The binder covers a mostly loop-built surface on a thermonuclease family protein from Rhodospirillales. One loop on this surface mixes acidic and small nonpolar side chains and leads into a helix, while another displays a tyrosine among charged neighbours. Short stretches of strand and additional aromatic side chains border them.

Target sequence: MTIIMMTSAYATDTLTGQVTHVRDGDTIVVSGQPIRLQGLHAPELADPGGPEAARFMRTLVGGRIVTCTLTGERSYDRMIGVCSIDHHDIAAALVRAGLGRDCPRFSGGRYAEDEQPEAQRMPLPGYCVSR

Starting binder sequence: QPLSAERQRLLDRLLMELNSMYQAELDRLQQESRRNGMSDEEFRRRARPYKDEFDALRREIESAFGGKSRLYPYQ

This is the structural model for those sequences.
């Protein structure tokens, strides 16, 4: 006899909606709410690789429906989350394209295997390193 | 030394407003780029002053308050 119990205490906080804007390679706007992709580093728009990463992300997600699992943390006006299209993690896609890097402190290594050799020249911000 | 709770909230609010202004400037530049077909190099050149100003003002404000914002560290 197996009893399957579902409790609201374990419900994930999710946001599903249309991407209305891509700010840069690691920040998308879903139904007017900016979401910073957890554990991903993309170059700033003013830095080398920045416009390219933003364009890749815009091509991948622009106007499409994404589902984001939110951590409950905020960064400025952004919520922090892991977002997917059809269960495919969009941050992983950017890293596999060589346009972003894993940010281990916040990813726990989630994107380390996706990193490309050419992206390793991209410096990681200090907040991406443990401690 | 940690800031008082009141000073921390004020610092965070100021930096939130500063970030909002910076993001609005970048949004306008991105819209212009899409309209005019701006090259990536030209975009970066034009975005640089906004980024530099934001970074400089953030550091000045944090220094004046004697502490760092507790806003999430991602940029």
């Amino acid at each position: 006899m197996t009893i399957i119990m579902m409790t609201s205490a374990y419900a994930t906080d999710t946001l599903t909606g249309q991407v209305t804007h891509v700010r840069d390679g690691d920040t998308i706007v879903v139904s007017g709410q900016p979401i910073r992709l957890q554990g991903l580093h993309a170059p700033e728009l003013a830095d080398p690789g920045g416009p390219e990463a933003a364009r890749f992300m815009r091509t991948l997600v622009g106007g499409r429906i994404v589902t984001c699992t939110l951590t409950g943390e905020r960064s400025y006006d952004r919520m922090i989350g892991v977002c997917s299209i059809d269960h495919h993690d969009i941050a992983a896609a950017l890293v596999r394209a060589g346009l972003g890097r894993d940010c281990p402190r916040f990813s726990g290594g989630r994107y380390a295997e996706d990193e490309q050799p050419e992206a390793q020249r991209m410096p990681l911000p200090g907040y991406c390193v443990s401690r | 030394q940690p800031l008082s709770a009141e000073r921390q909230r004020l610092l965070d609010r100021l930096l939130m407003e500063l970030n909002s202004m910076y993001q609005a400037e970048l949004d306008r530049l991105q819209q212009e780029s899409r309209r005019n077909g701006m090259s990536d190099e030209e975009f970066r050149r034009r975005a640089r002053p906004y980024k530099d100003e934001f970074d400089a003002l953030r550091r000045e404000i944090e220094s004046a308050f004697g502490g760092k914002s507790r806003l999430y560290p991602y940029q």

All structures and outcomes here are computed, so statements about binding are predictions with no affinity measurement behind them. The starting binder meets the target through two helices and a C-terminal loop, or tail. Each variant is made from the running best and compared with it. Changes always refer to the binder, and the target's residues are marked as such.

The first variant combines D40E and K51I in the second helix, and it comes out far behind in the prediction. D40 originally forms a salt bridge with target R55 beside target P51, while K51 lies against target E44 and A46. Glutamate keeps the charge but moves it outward, and isoleucine removes a positive charge near an acid. Either could matter, but the model cannot place this variant reliably.

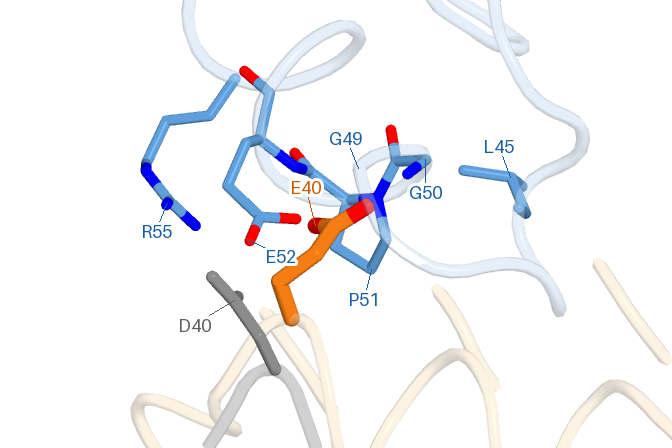
D40E, overlaid on the earlier pose near target P51, E52 and R55, with the old side chain gray, the new one orange and the target blue. Here and below, any dashes link polar atoms that lie close in one sampled model; some don't hold up in repeat predictions, and the text doesn't count them.

With D40V, R44V and Y74F, the binder is much less likely to bind, by the model. The valines remove the charge that pairs with target R55 and shorten a side chain spanning target A46, D47, P48 and P51. In the tail, phenylalanine lacks the hydroxyl with which Y74 apparently reaches the backbone of target G39. No dependable pose emerges to separate these losses.

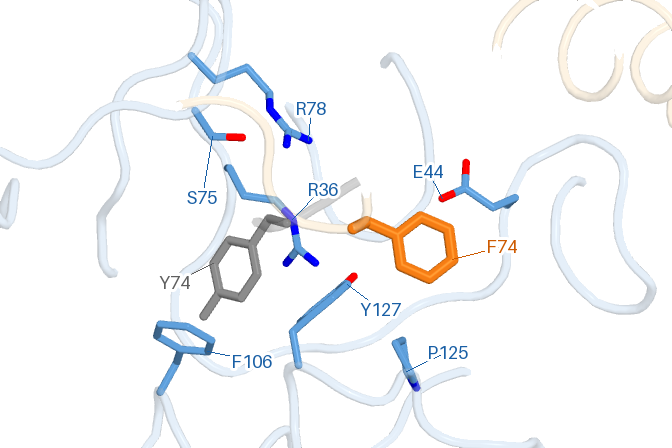
Y74F, overlaid on the earlier pose among target R36, R78, F106 and Y127.

Pairing N19L with Q30K in the first helix gives a far poorer predicted binder. N19 rests against target Y76, and Q30 hydrogen-bonds to the backbone of target V22 and R23 while touching target L45. Lysine cannot reproduce an amide's bonding pattern and would bring positive charge near target arginines. That explanation is tentative, since the variant's placement is uncertain.

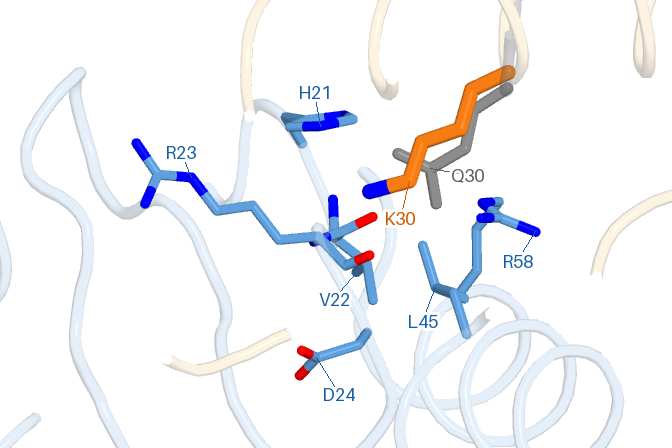
Q30K, overlaid on the earlier pose near target V22, R23, L45 and R58.

For N19H with S63K, the predicted effect is positive, and both changes enter the running best. Histidine keeps the contact with target Y76, and its flat ring may suit that aromatic neighbour. Position 63, in the second helix, makes no lasting contact as either residue. Binder Q75 also settles against target Y127, though the gain cannot be assigned to one change.

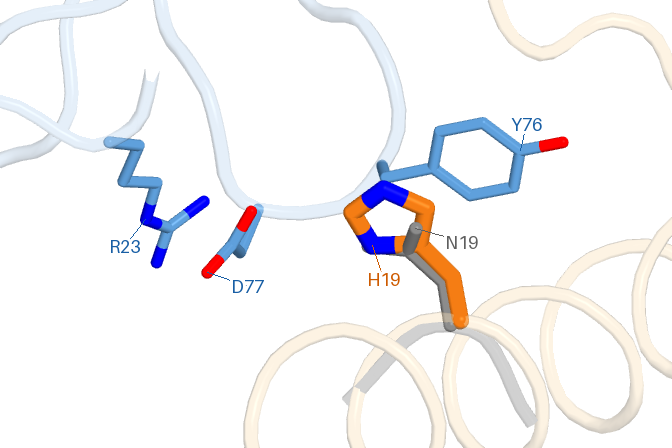
N19H beside target R23, Y76 and D77.

The combination of Q30E, R44E and Y74R is predicted to impair binding severely. E30 gains a salt bridge with target R58 but gives up the glutamine's backbone hydrogen bond. E44 loses target P48 and puts an acid beside target D47. R74 touches target Y76, abandoning the site that tyrosine fills among target R36, I80, F106 and Y127. The new salt bridge seems too little compensation for this disruption.

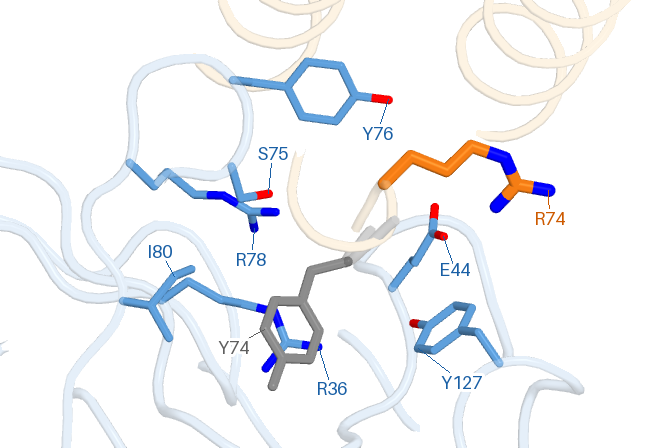
Y74R with target R36, Y76, I80 and Y127.

Making Q23M and Q75N together leaves predicted binding about level, and neither is kept. Methionine lies against target R23 as glutamine does, suggesting that this contact needs no amide. At the tail's end, asparagine loses a backbone hydrogen bond to target R78 but bonds to target E44, while binder D27 loses its bond to target H21. These exchanges may roughly cancel.

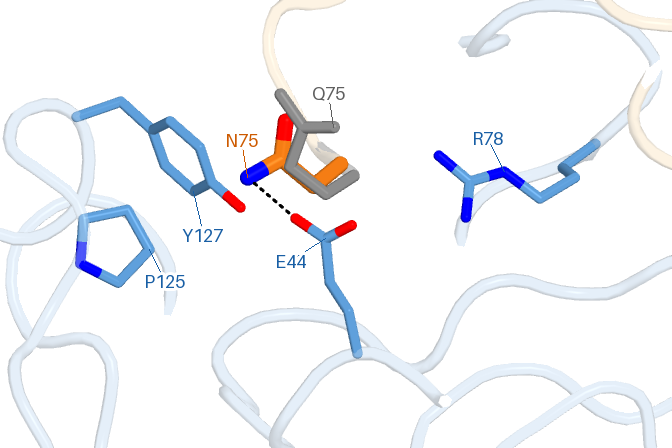
Q75N near target E44, R78 and Y127.

F54Y and R58K, both in the second helix, make no appreciable difference to the prediction and are set aside. The added hydroxyl turns a glancing contact with target Y76 into a hydrogen bond, while position 58 only brushes that tyrosine with either side chain. A bond at the interface edge may gain little over bonding to water.

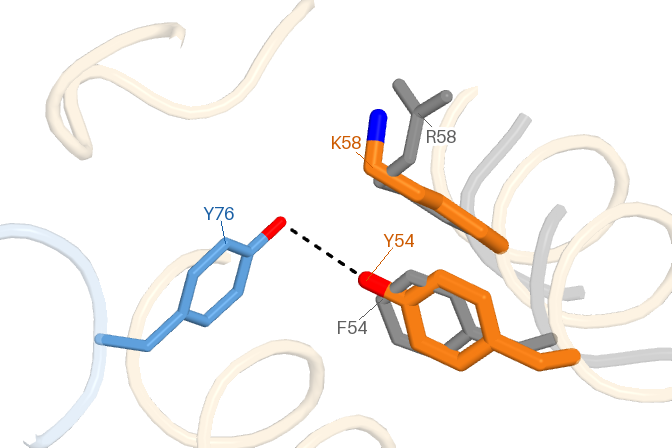
F54Y and R58K beside target Y76.

The variant with R34K and D40W falls far behind in the prediction. R34, in the first helix, sits near the similarly charged target R58, and lysine would preserve that repulsion. Tryptophan replaces the acidic partner of target R55 with a bulky neutral ring. The model finds no convincing arrangement of the complex, so the new contacts are unknown.

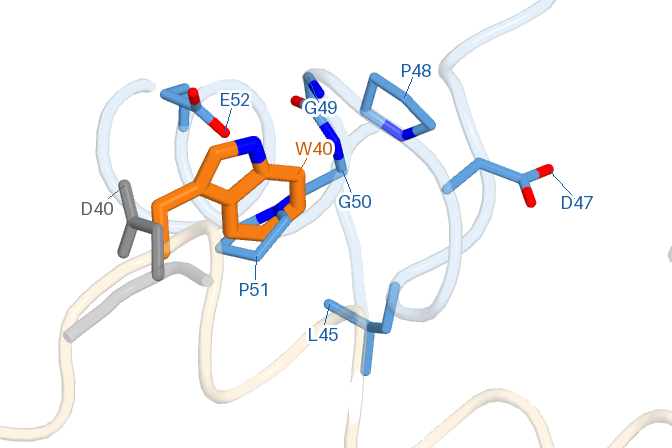
D40W, overlaid on the earlier pose near target P48, P51 and E52.

With F54M and L71T, the binder is about as likely to bind as before, by the model, and the running best stands. Methionine drops the faint contact with target Y76. In the tail, threonine merely grazes target R74, S75 and Y76, where leucine sits firmly against the tyrosine. Neither original side chain appears essential.

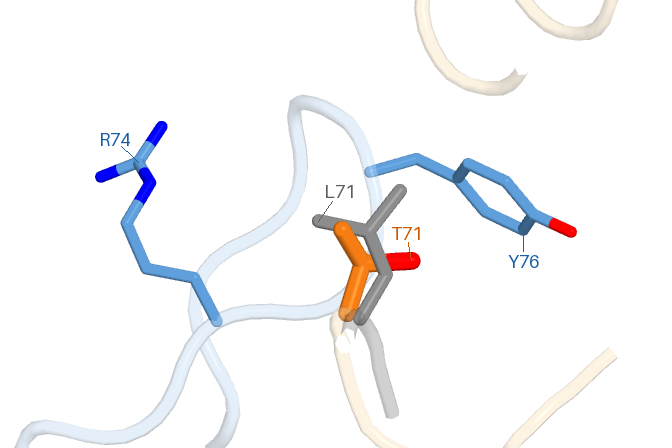
L71T near target R74 and Y76.

Combining D40W with L71W has a large negative predicted effect. The acid that pairs with target R55 is again removed, and a larger ring must fit where leucine meets target Y76. No trustworthy pose results. Repeated losses with different accompanying changes implicate position 40, although it is never changed alone.

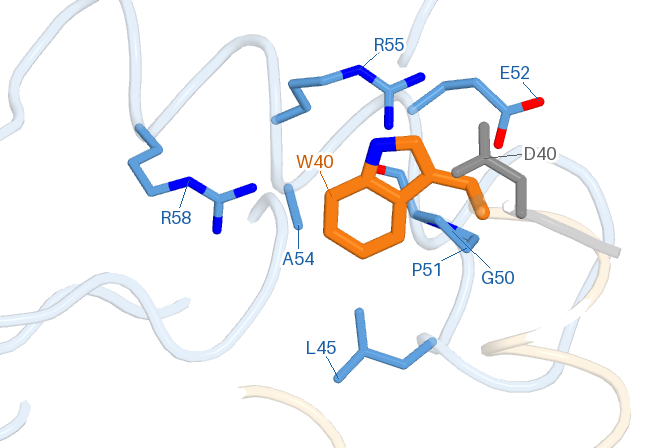
D40W, overlaid on the earlier pose near target P51, E52, R55 and R58.

H19I together with R34W yields a poorer predicted binder. Isoleucine still touches target Y76, and tryptophan replaces the repulsion from target R58 with direct contact. Both look reasonable, so the contacts do not explain the decline. Position 19 may prefer a ring or a polar group, but R34W could equally be responsible.

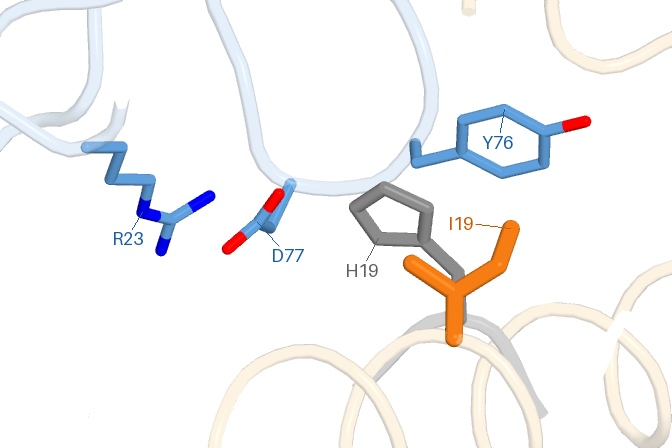
H19I beside target R23, Y76 and D77.

The changes F43H and Y72F are predicted to impair binding greatly. In the second helix, position 43 shifts from target L45 to P51. In the tail, Y72 hydrogen-bonds to target E73, R74 and S75, partly through its backbone, and touches target I80 and F106, whereas phenylalanine only skims target R74 and S75. Binder Q75 also loses its bond to target R78. A displaced tail or a polar histidine on a nonpolar patch could account for the drop.

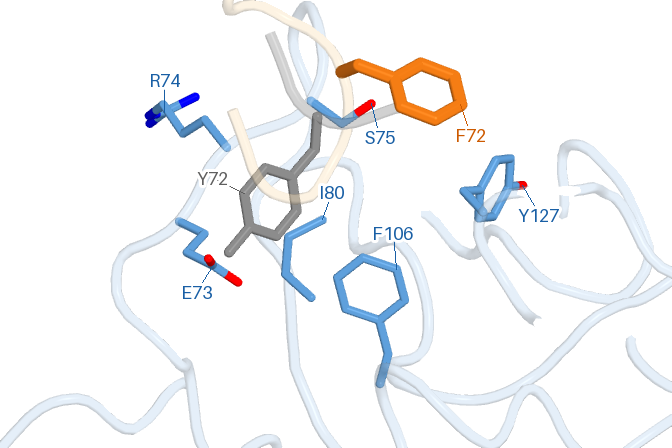
Y72F among target E73, R74, S75, I80 and F106.

For Y72V with P73L, the predicted effect is neutral, and the running best is retained. Valine gives up the tyrosine's contacts and meets target Y76, while leucine sits more loosely than proline against target F106 and Y127. Binder L71 gains a backbone hydrogen bond with target Y76 as binder Y74 loses one to target R78. The tail can apparently rearrange, so losing Y72 need not be costly.

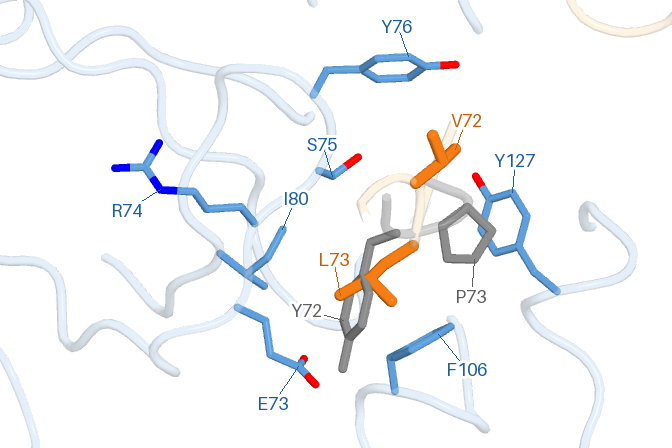
Y72V and P73L near target S75, Y76, F106 and Y127.

A variant carrying Q31D, F43L and R58K comes out ahead in the prediction and becomes the running best. Leucine moves position 43 from target L45 to P51, and binder A47 takes up contact with target L45. Histidine makes the same shift, so leucine's nonpolar character may be what suits this patch. Position 31, in the first helix, stays off the interface, and K58 remains marginal beside target Y76. F43L is thus a plausible but unproven source of the gain.

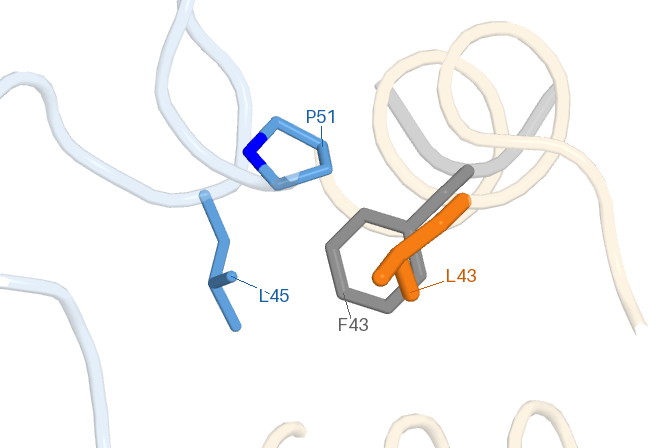
F43L beside target L45 and P51.

Adding S20N and Y72G is predicted to improve binding, and both are carried forward. N20, in the first helix, makes a faint new contact with target D77. Glycine surrenders the ring's contacts with target E73, R74 and F106 and hardly reaches target S75. The contacts offer little explanation, though glycine's flexibility might let neighbouring tail residues seat more comfortably.

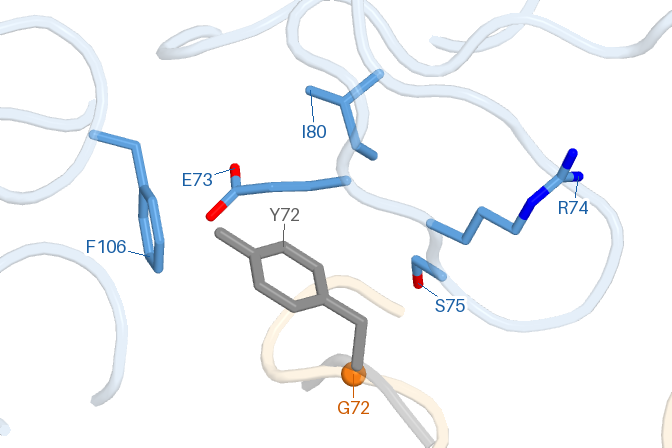
Y72G near target E73, R74, S75 and F106.

Y22H, K51Y and K58Y together finish level with the running best in the prediction and are not adopted. Position 22, in the first helix, loses its slight contact with target E44. Y51 trades a salt bridge with target E44 for hydrogen bonds to that residue and the backbone of target L45, while Y58 bonds to target Y76. The new bonds may only offset the lost ion pair and weakened contacts elsewhere.

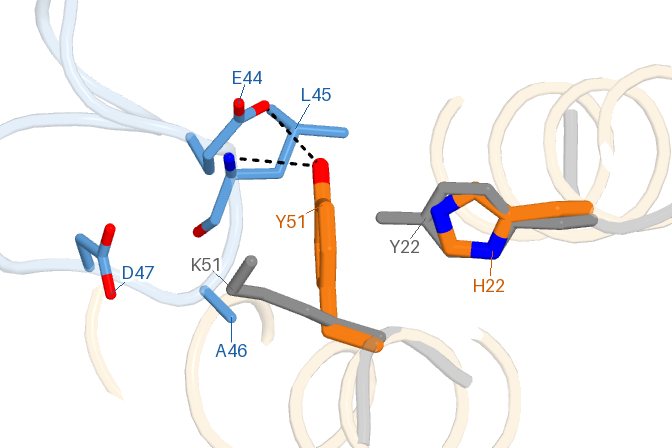
K51Y and Y22H near target E44, L45 and A46.

Replacing two second-helix arginines, through R44W and R48I, gives an equally good predicted binder, so the running best stays. Tryptophan covers the same stretch, target A46, D47, P48 and P51, and hydrogen-bonds to the backbone of target A46. Isoleucine still touches that alanine but loses the arginine's bond to it and the salt bridge with target D47. Coverage of this loop appears to matter more than positive charge.

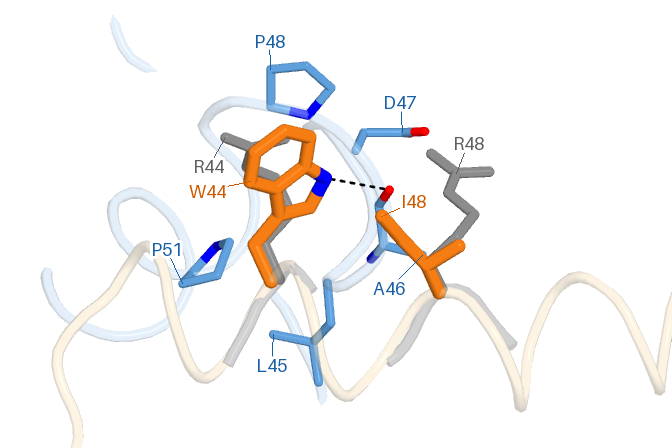
R44W and R48I along target A46, D47, P48 and P51.

With M16N and L43V, the binder is less likely to bind, by the model. In the first helix, asparagine keeps target Y76 and exchanges methionine's contact with target D77 for a hydrogen bond to its backbone. Valine still reaches target P51, but binder D27 loses target H21 and binder R44 loses target P48. The shorter side chains may support the helices less well against the surface.

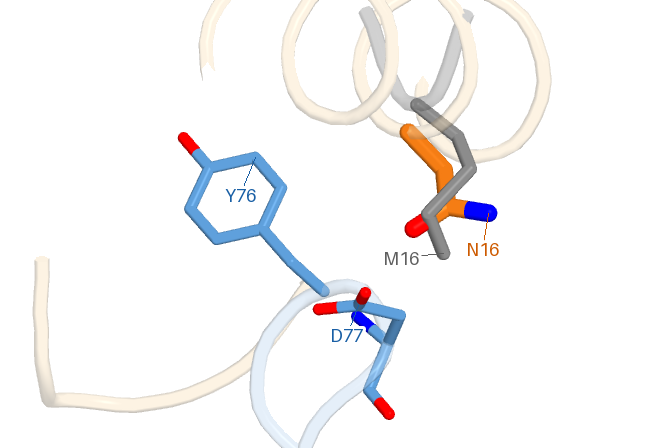
M16N beside target Y76 and D77.

The predicted effect of Q30A with L71I is negative. Alanine loses the hydrogen bonds to the backbone of target V22 and R23 and the contact with target L45. Isoleucine preserves leucine's interactions with target Y76. Elsewhere, binder H19 gains a bond to target D77 and binder Q75 loses one to target R78. Removing the glutamine is the likelier cause, consistent with the other variants that replace it.

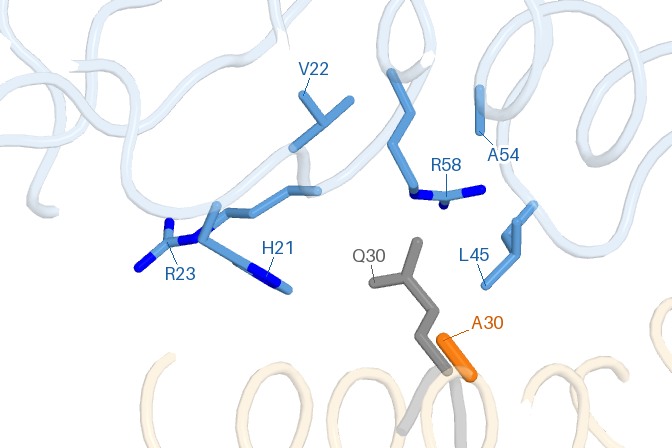
Q30A near target V22, R23 and L45.

The overall best design carries N19H, S20N, Q31D, F43L, R58K, S63K and Y72G. It is a far better predicted binder than the starting design, and its interface is modelled with confidence.

Final binder sequence: QPLSAERQRLLDRLLMELHNMYQAELDRLQDESRRNGMSDEELRRRARPYKDEFDALKREIEKAFGGKSRLGPYQ

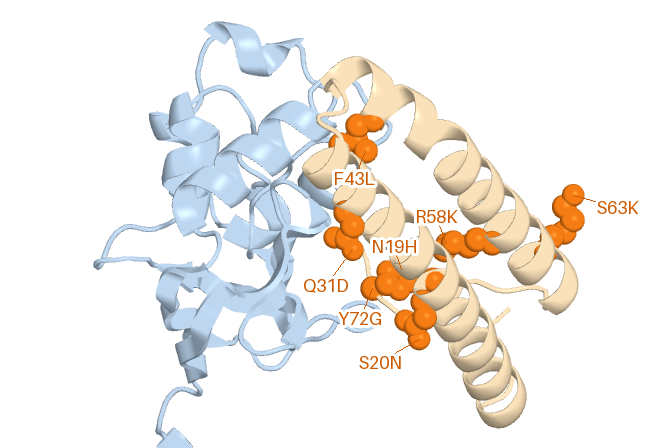
The whole final complex, with the target pale blue, the binder pale orange and side chains that differ from the start as orange spheres.

Because the changes come in groups, the preferences at individual positions remain inferences. The predictions favor a glutamine at binder position 30, bonding to the backbone of target V22 and R23, and an aspartate at 40, facing target R55. They also favor a tyrosine at 74 among target R36, I80 and F106. Every variant replacing one of these comes out behind, even when the substitute is chemically similar.

Around them, the predictions favor methionine at binder position 16 and histidine at 19 against target Y76, leucine at 43 against target P51, and a large side chain at 44 across the loop from target A46 to P48. Lysine or tyrosine at 51 can serve target E44, and position 72 can be as small as glycine. The choices to avoid are those found in poorer predicted binders: aliphatic residues at 19, histidine or valine at 43, and a short or acidic residue at 44. Extra hydrogen bonds from positions 54 and 58 to target Y76 bring no evident predicted benefit.